The binder covered a largely helical surface of a PqqD family protein from Bacillaceae, where hydrophobic side chains lay among acidic ones, and extended onto neighbouring strands and loops. The structures and binding effects described here, however plausible, were computed rather than measured.

Target sequence: MKYAQNLFVNYRVINNTTYVVLKEDAFILDEVGQLIWKEIGDGNTLENVITSVKETYKINHSNIDHIEKDIEDFINDLLNNKLIEAIS

Starting antibody Fv: VH: EVQLVQSGAEVKKPGSSVKVSCKASGGIFDLLRLSWVRQAPGQGLEWMGGIDLLFDIINYAQKFQGRVTITADESTSTAYMELSSLRSEDTAVYYCARRKLDSNVLVSWGQGTLVTVSS VL: NFMLTQPHSVSESPGKTVTISCTRSSGRINGGYLYWYQQRPGSAPTTVIYRDGQRPSGVPDRFSGSIDSSSNSASLTISGLKTEDEADYYCQSLGDNPYTAVFGGGTKLTVL

Residues were numbered sequentially along each chain. Each design was made from, and compared with, the current lead, initially this Fv.

## Design 1

Heavy-chain Asp102Leu replaced a CDR-H3 aspartate lying against target Phe74 and near the like-charged Asp77. The binder bearing it was predicted to stick better than the starting Fv, and the mutation was kept. Leu102 nestled among target Val32, Ile36, Ile71 and Phe74, probably exchanging repulsion for hydrophobic burial.

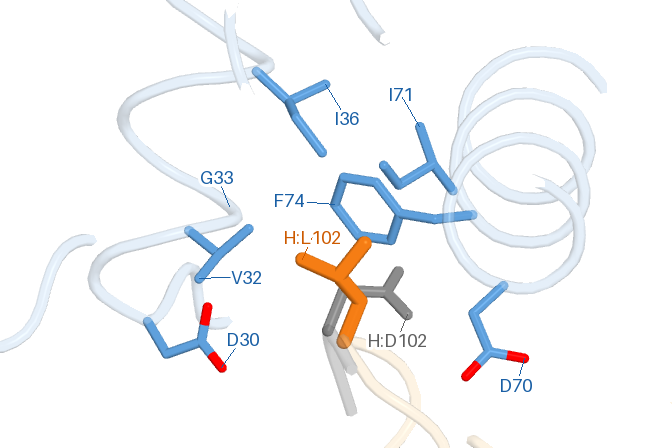
Heavy-chain Asp102Leu (old side chain gray, new orange) among target Val32, Ile36, Ile71 and Phe74 (blue). Only one of the repeated predictions is pictured each time, with dashes for its possible hydrogen bonds; the text goes by what most predictions agree on, which may be fewer bonds.

## Design 2

Heavy-chain Leu101Phe+Leu102Ile accompanied light-chain Gly32Ala+Tyr33Ala. The leucines had covered the patch around target Val32, while the light-chain pair met Ile28. The binder was predicted to hold on more loosely than the current lead. Both heavy-chain replacements remained on the patch, but the pose shifted and Ala33 lost the tyrosine's packing and hydrogen bond, one possible cause.

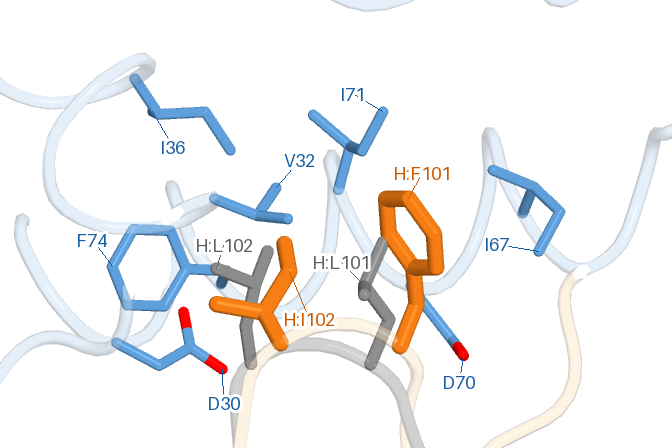
Heavy-chain Leu101Phe+Leu102Ile beside target Val32, Ile67 and Phe74.

## Design 3

Heavy-chain Phe55Trp+Arg98Ser+Leu101Ile was combined with light-chain Gly31Tyr. On the target, Phe55 had touched Val32 and Tyr57, Arg98 and Leu101 had bonded to Asp70, and Gly31 had grazed Ile28. The set was expected to weaken the complex greatly. No reliable binding geometry emerged, and no single mutation could be blamed.

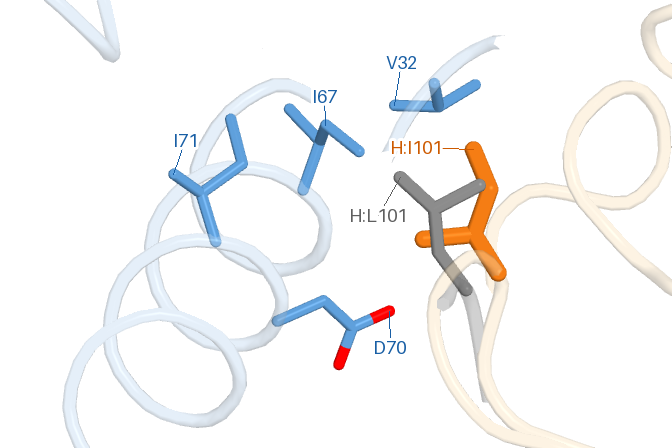
Heavy-chain Leu101Ile with target Val32, Ile67 and Asp70.

## Design 4

Heavy-chain Lys100Asn removed a lysine that rested on target Asp70 and formed a salt bridge with Asp73. It lowered predicted affinity sharply. A short, neutral amide might have served this acidic helix poorly, but there was no dependable structure to support that explanation.

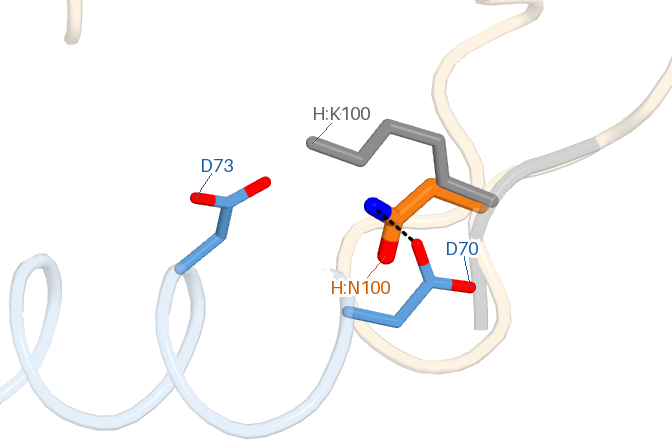
Heavy-chain Lys100Asn near target Asp70 and Asp73.

## Design 5

Heavy-chain Gly27Gln+Leu101Ile and light-chain Tyr33Glu+Gln54Pro changed residues that had met target His66, Asp70, Ile28 and Asn81, respectively. This binder was modelled as sticking less well than the current lead. Ile101 and Glu33 preserved their predecessors' hydrogen bonds but lost packing against target Asp70 and Phe27, which may have contributed.

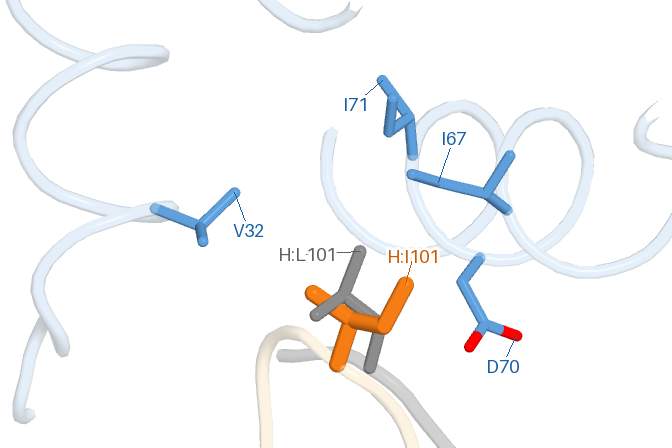
Heavy-chain Leu101Ile facing target Val32, Ile67 and Asp70.

## Design 6

Heavy-chain Leu32Ala+Arg98Gly altered contacts with target His66 and Asp70, while light-chain Gly31Val+Arg51Leu replaced residues beside target Ile28, Phe27 and Phe74. Afterwards, the computed hold was far looser than the current lead's. The binder could not be placed with confidence; losing two arginines opposite an acidic surface was a plausible cost.

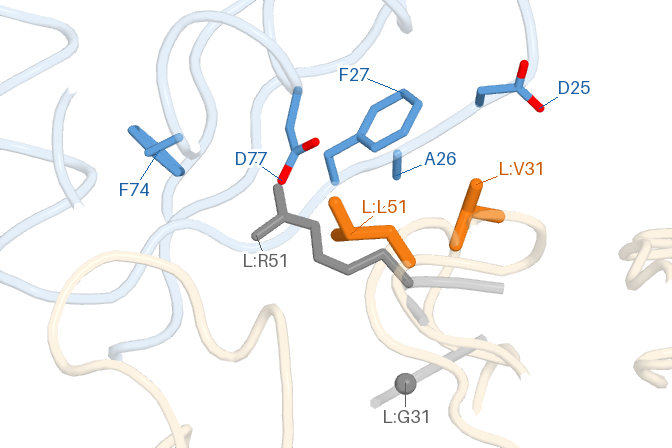
Light-chain Gly31Val+Arg51Leu with target Ala26, Phe27, Phe74 and Asp77.

## Design 7

Heavy-chain Arg98Tyr changed only the arginine that paired with target Asp70. It was expected to weaken the complex. The new contacts were uncertain, but tyrosine cannot form a salt bridge, suggesting that the charge pair mattered.

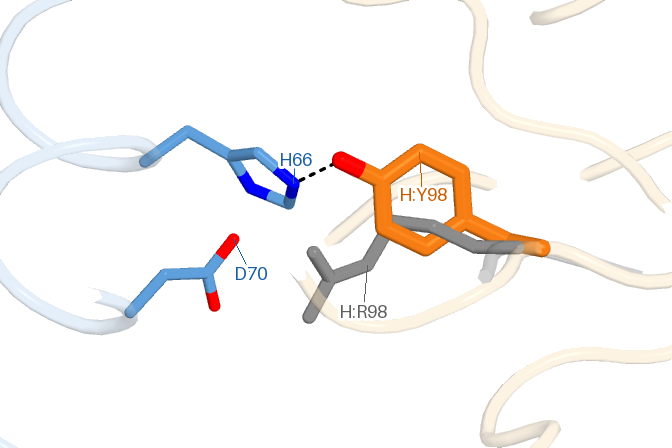
Heavy-chain Arg98Tyr beside target His66 and Asp70.

## Design 8

Heavy-chain Ile28Phe+Phe55Val+Lys100Glu came with light-chain Leu94Val. On the target, the isoleucine had touched His61, the phenylalanine Val32 and Tyr57, and the lysine Asp70 and Asp73; the leucine had no stable partner. Predicted affinity stayed about the same, and the current lead was retained.

Heavy-chain Phe28 additionally reached target Asn63 and Ile64, and light-chain Val94 met target Ile28. These gains may have offset placing Glu100 beside two aspartates. The lysine's salt bridge thus appeared dispensable here, so its loss alone might not explain Design 4.

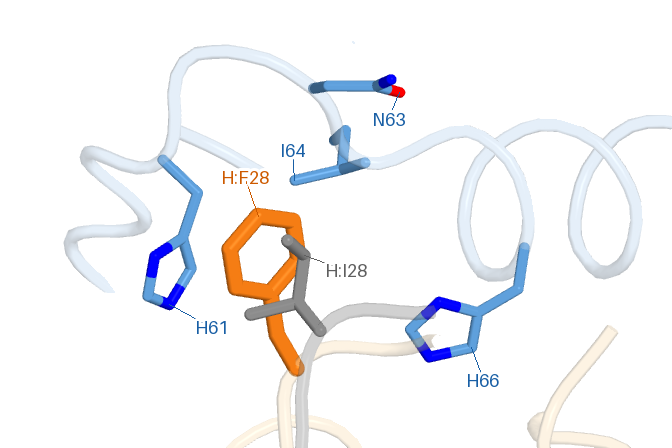
Heavy-chain Ile28Phe against target His61, Asn63 and Ile64.

## Design 9

Heavy-chain Arg33Tyr+Lys100Val was joined by light-chain Gly32Leu+Arg51Val. Arg33 and Gly32 had only brushed target Asp30 and Ile28, whereas Lys100 paired with target Asp73 and Arg51 lay on Phe27 and Phe74. The binder was predicted to stick far worse than the current lead. No trustworthy pose was found, although the loss of positive charge offered a possible reason.

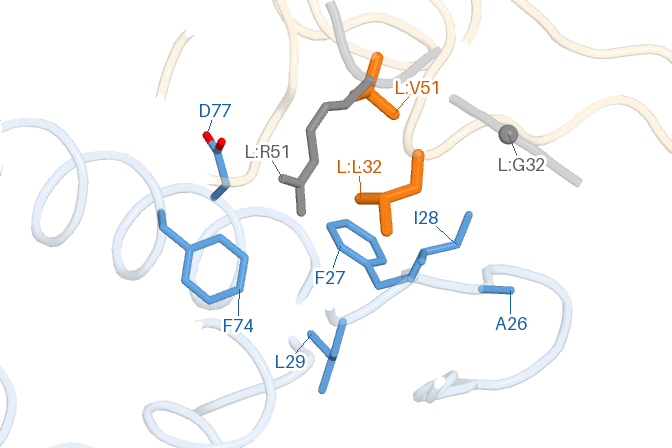
Light-chain Gly32Leu+Arg51Val, laid onto the earlier design's pose, near target Phe27, Ile28 and Phe74.

## Design 10

Heavy-chain Ile28Tyr+Phe55Leu+Leu101Phe and light-chain Tyr33Ile replaced residues whose target partners included His61, Tyr57, Ile67 and Ile28, respectively. The modelled hold was about as tight as that of the current lead, which stayed. Tyr28 added a hydrogen bond to the target Asn63 backbone and Phe101 reached target Ile71, while Ile33 lost contact with target Ile28. Gains and losses may have cancelled.

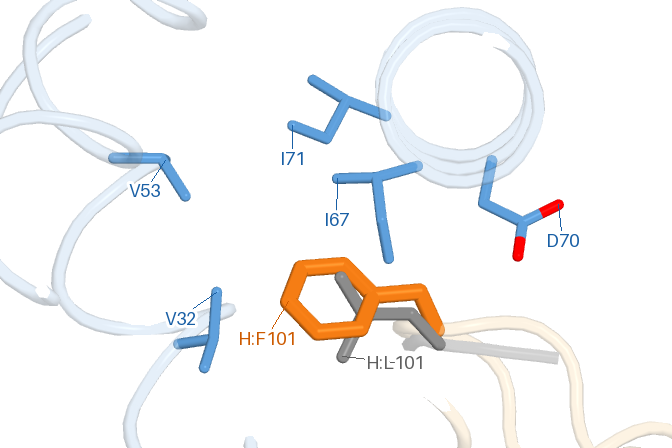
Heavy-chain Leu101Phe among target Val32, Ile67, Asp70 and Ile71.

## Design 11

Heavy-chain Ile28Ser shortened a CDR-H1 residue that leaned on target His61. It was expected to strengthen the complex greatly, and was carried forward. Ser28 kept that contact and hydrogen-bonded to the target Asn63 backbone through both its main chain and its side chain. A small polar residue probably let the two loops approach more closely.

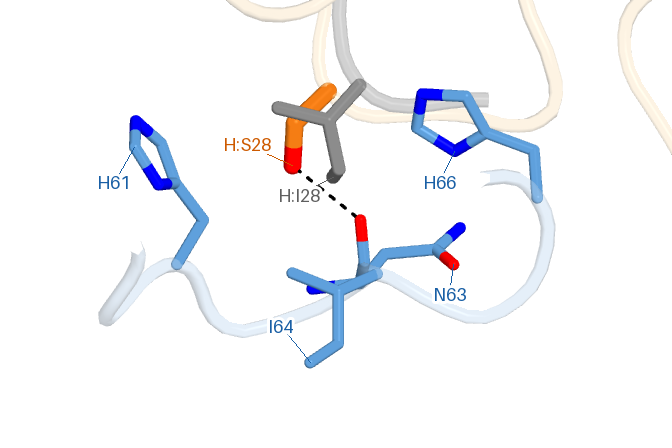
Heavy-chain Ile28Ser beside target His61, Asn63 and His66.

## Design 12

Heavy-chain Ser28Phe+Leu54Tyr changed residues touching target His61, Asn63 and Ile59, and light-chain Tyr33Asp+Arg51Lys changed those on target Phe27 and Ile28. Together they lowered predicted affinity steeply, leaving no credible pose. Losing the serine may have contributed, though the other mutations could not be excluded.

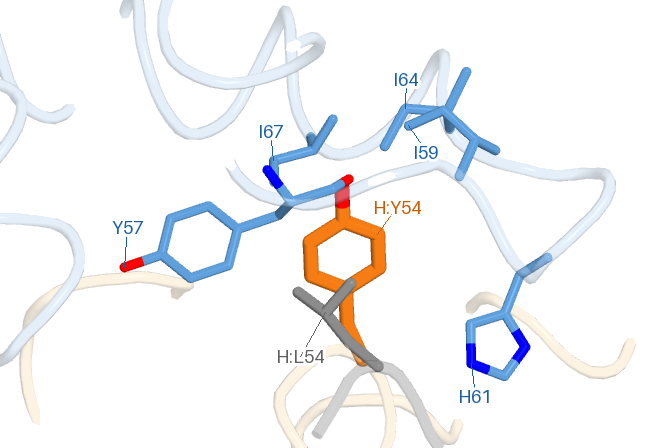
Heavy-chain Leu54Tyr near target Tyr57, Ile59 and His61.

## Design 13

Heavy-chain Leu54Tyr+Asn104Tyr was paired with light-chain Asn30Trp+Gln54Asn. Leu54 had rested on target Ile59; Asn104 had skimmed target Asp30, Gln54 had skimmed Asp77 and Asn81, and Asn30 had no regular partner. The binder was predicted to stick better and became the current lead, with all four mutations.

In a shifted pose, Tyr54 met target Tyr57, Tyr104 lay on target Ile28 and hydrogen-bonded to Asp30, and Trp30 reached target Tyr19; Asn54 made no lasting contact. The aromatic rings plausibly broadened the interface, but none was tested alone.

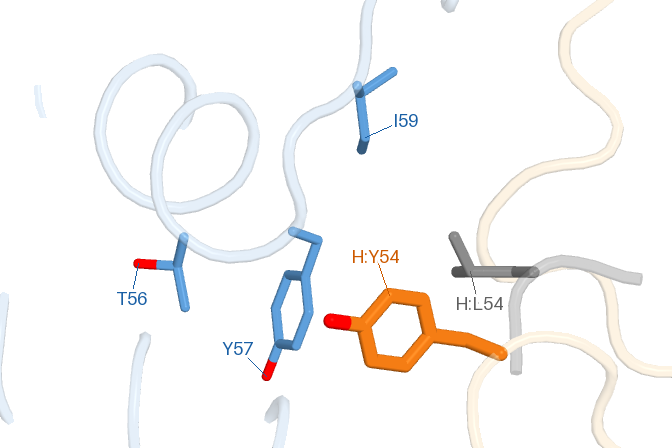
Heavy-chain Leu54Tyr with target Thr56, Tyr57 and Ile59.

## Design 14

Heavy-chain Gly27His+Arg98Leu accompanied light-chain Trp30Phe+Tyr50Asn. The glycine had lightly touched the target around Asn63, while Arg98 had engaged target His66 and Asp70, Trp30 had met Tyr19, and Tyr50 had bonded to Asp77. The predicted hold was far looser than the current lead's. His27 and Phe30 found target Asn63 and Ala26, but Leu98 and Asn50 disengaged. Losing those bonds to the acidic helix probably contributed.

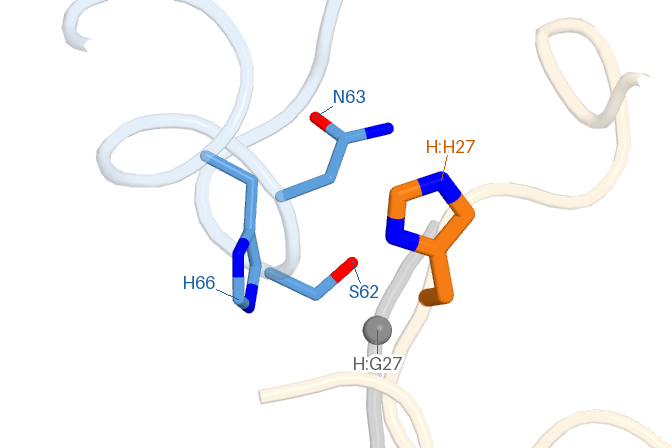
Heavy-chain Gly27His near target Ser62, Asn63 and His66, with the old binder laid onto the new pose.

## Design 15

Heavy-chain Leu101Pro replaced a residue that lay against target Asp70 and bonded to it through the backbone. It was expected to weaken the complex severely. The pose moved, and Pro101 scarcely reached Asp70. Proline lacks an amide hydrogen, which probably explained the loss of a bond that phenylalanine and isoleucine had been able to keep.

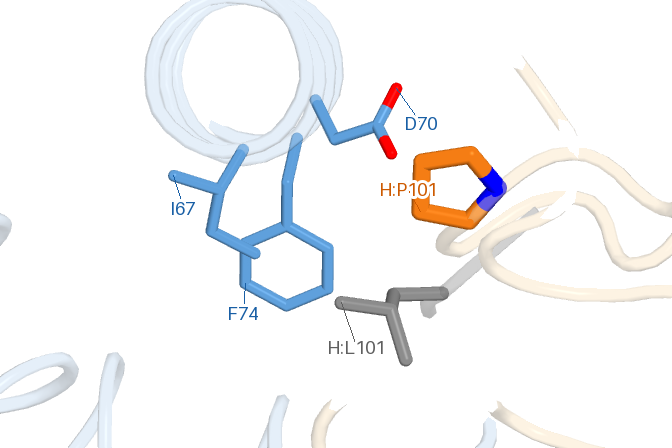
Heavy-chain Leu101Pro beside target Ile67, Asp70 and Phe74.

## What the predictions favored

Design 13 was the best overall, with a confidently modelled interface and far better predicted binding than the start. It carried heavy-chain Ile28Ser+Leu54Tyr+Asp102Leu+Asn104Tyr and light-chain Asn30Trp+Gln54Asn.

Final sequence: VH: EVQLVQSGAEVKKPGSSVKVSCKASGGSFDLLRLSWVRQAPGQGLEWMGGIDLYFDIINYAQKFQGRVTITADESTSTAYMELSSLRSEDTAVYYCARRKLLSYVLVSWGQGTLVTVSS VL: NFMLTQPHSVSESPGKTVTISCTRSSGRIWGGYLYWYQQRPGSAPTTVIYRDGNRPSGVPDRFSGSIDSSSNSASLTISGLKTEDEADYYCQSLGDNPYTAVFGGGTKLTVL

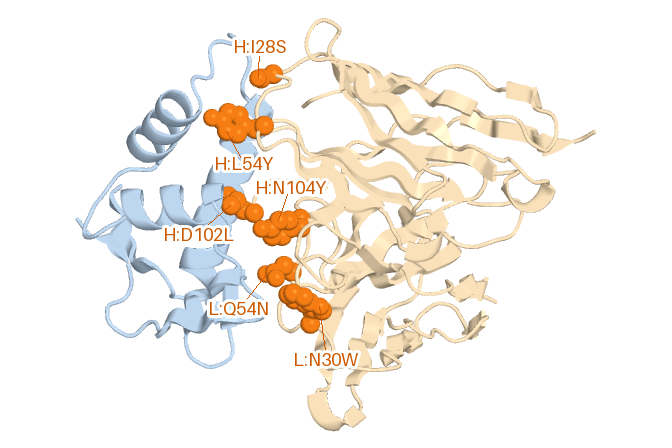
The final complex, with the target pale blue, the binder pale orange and side chains that differ from the start as orange spheres.

The predictions favored a hydrophobic centre with polar anchors around it. On the heavy chain, single mutations supported leucine at 102 against target Val32, Ile36 and Phe74, a small serine at 28 beside target Asn63, and both arginine at 98 and a backbone hydrogen-bond donor at 101 for target Asp70. Lysine at heavy-chain 100 was preferred to asparagine, although glutamate was tolerated in one combination.

Grouped mutations gave less direct support for aromatic residues at heavy-chain 54 and 104 and light-chain 30, for light-chain Tyr33 on target Phe27 and Ile28, and for light-chain Tyr50 and Arg51 opposite target Asp77. The predictions argued against an acid at heavy-chain 102, proline at 101, bulk in place of Ser28, and removal of Arg98.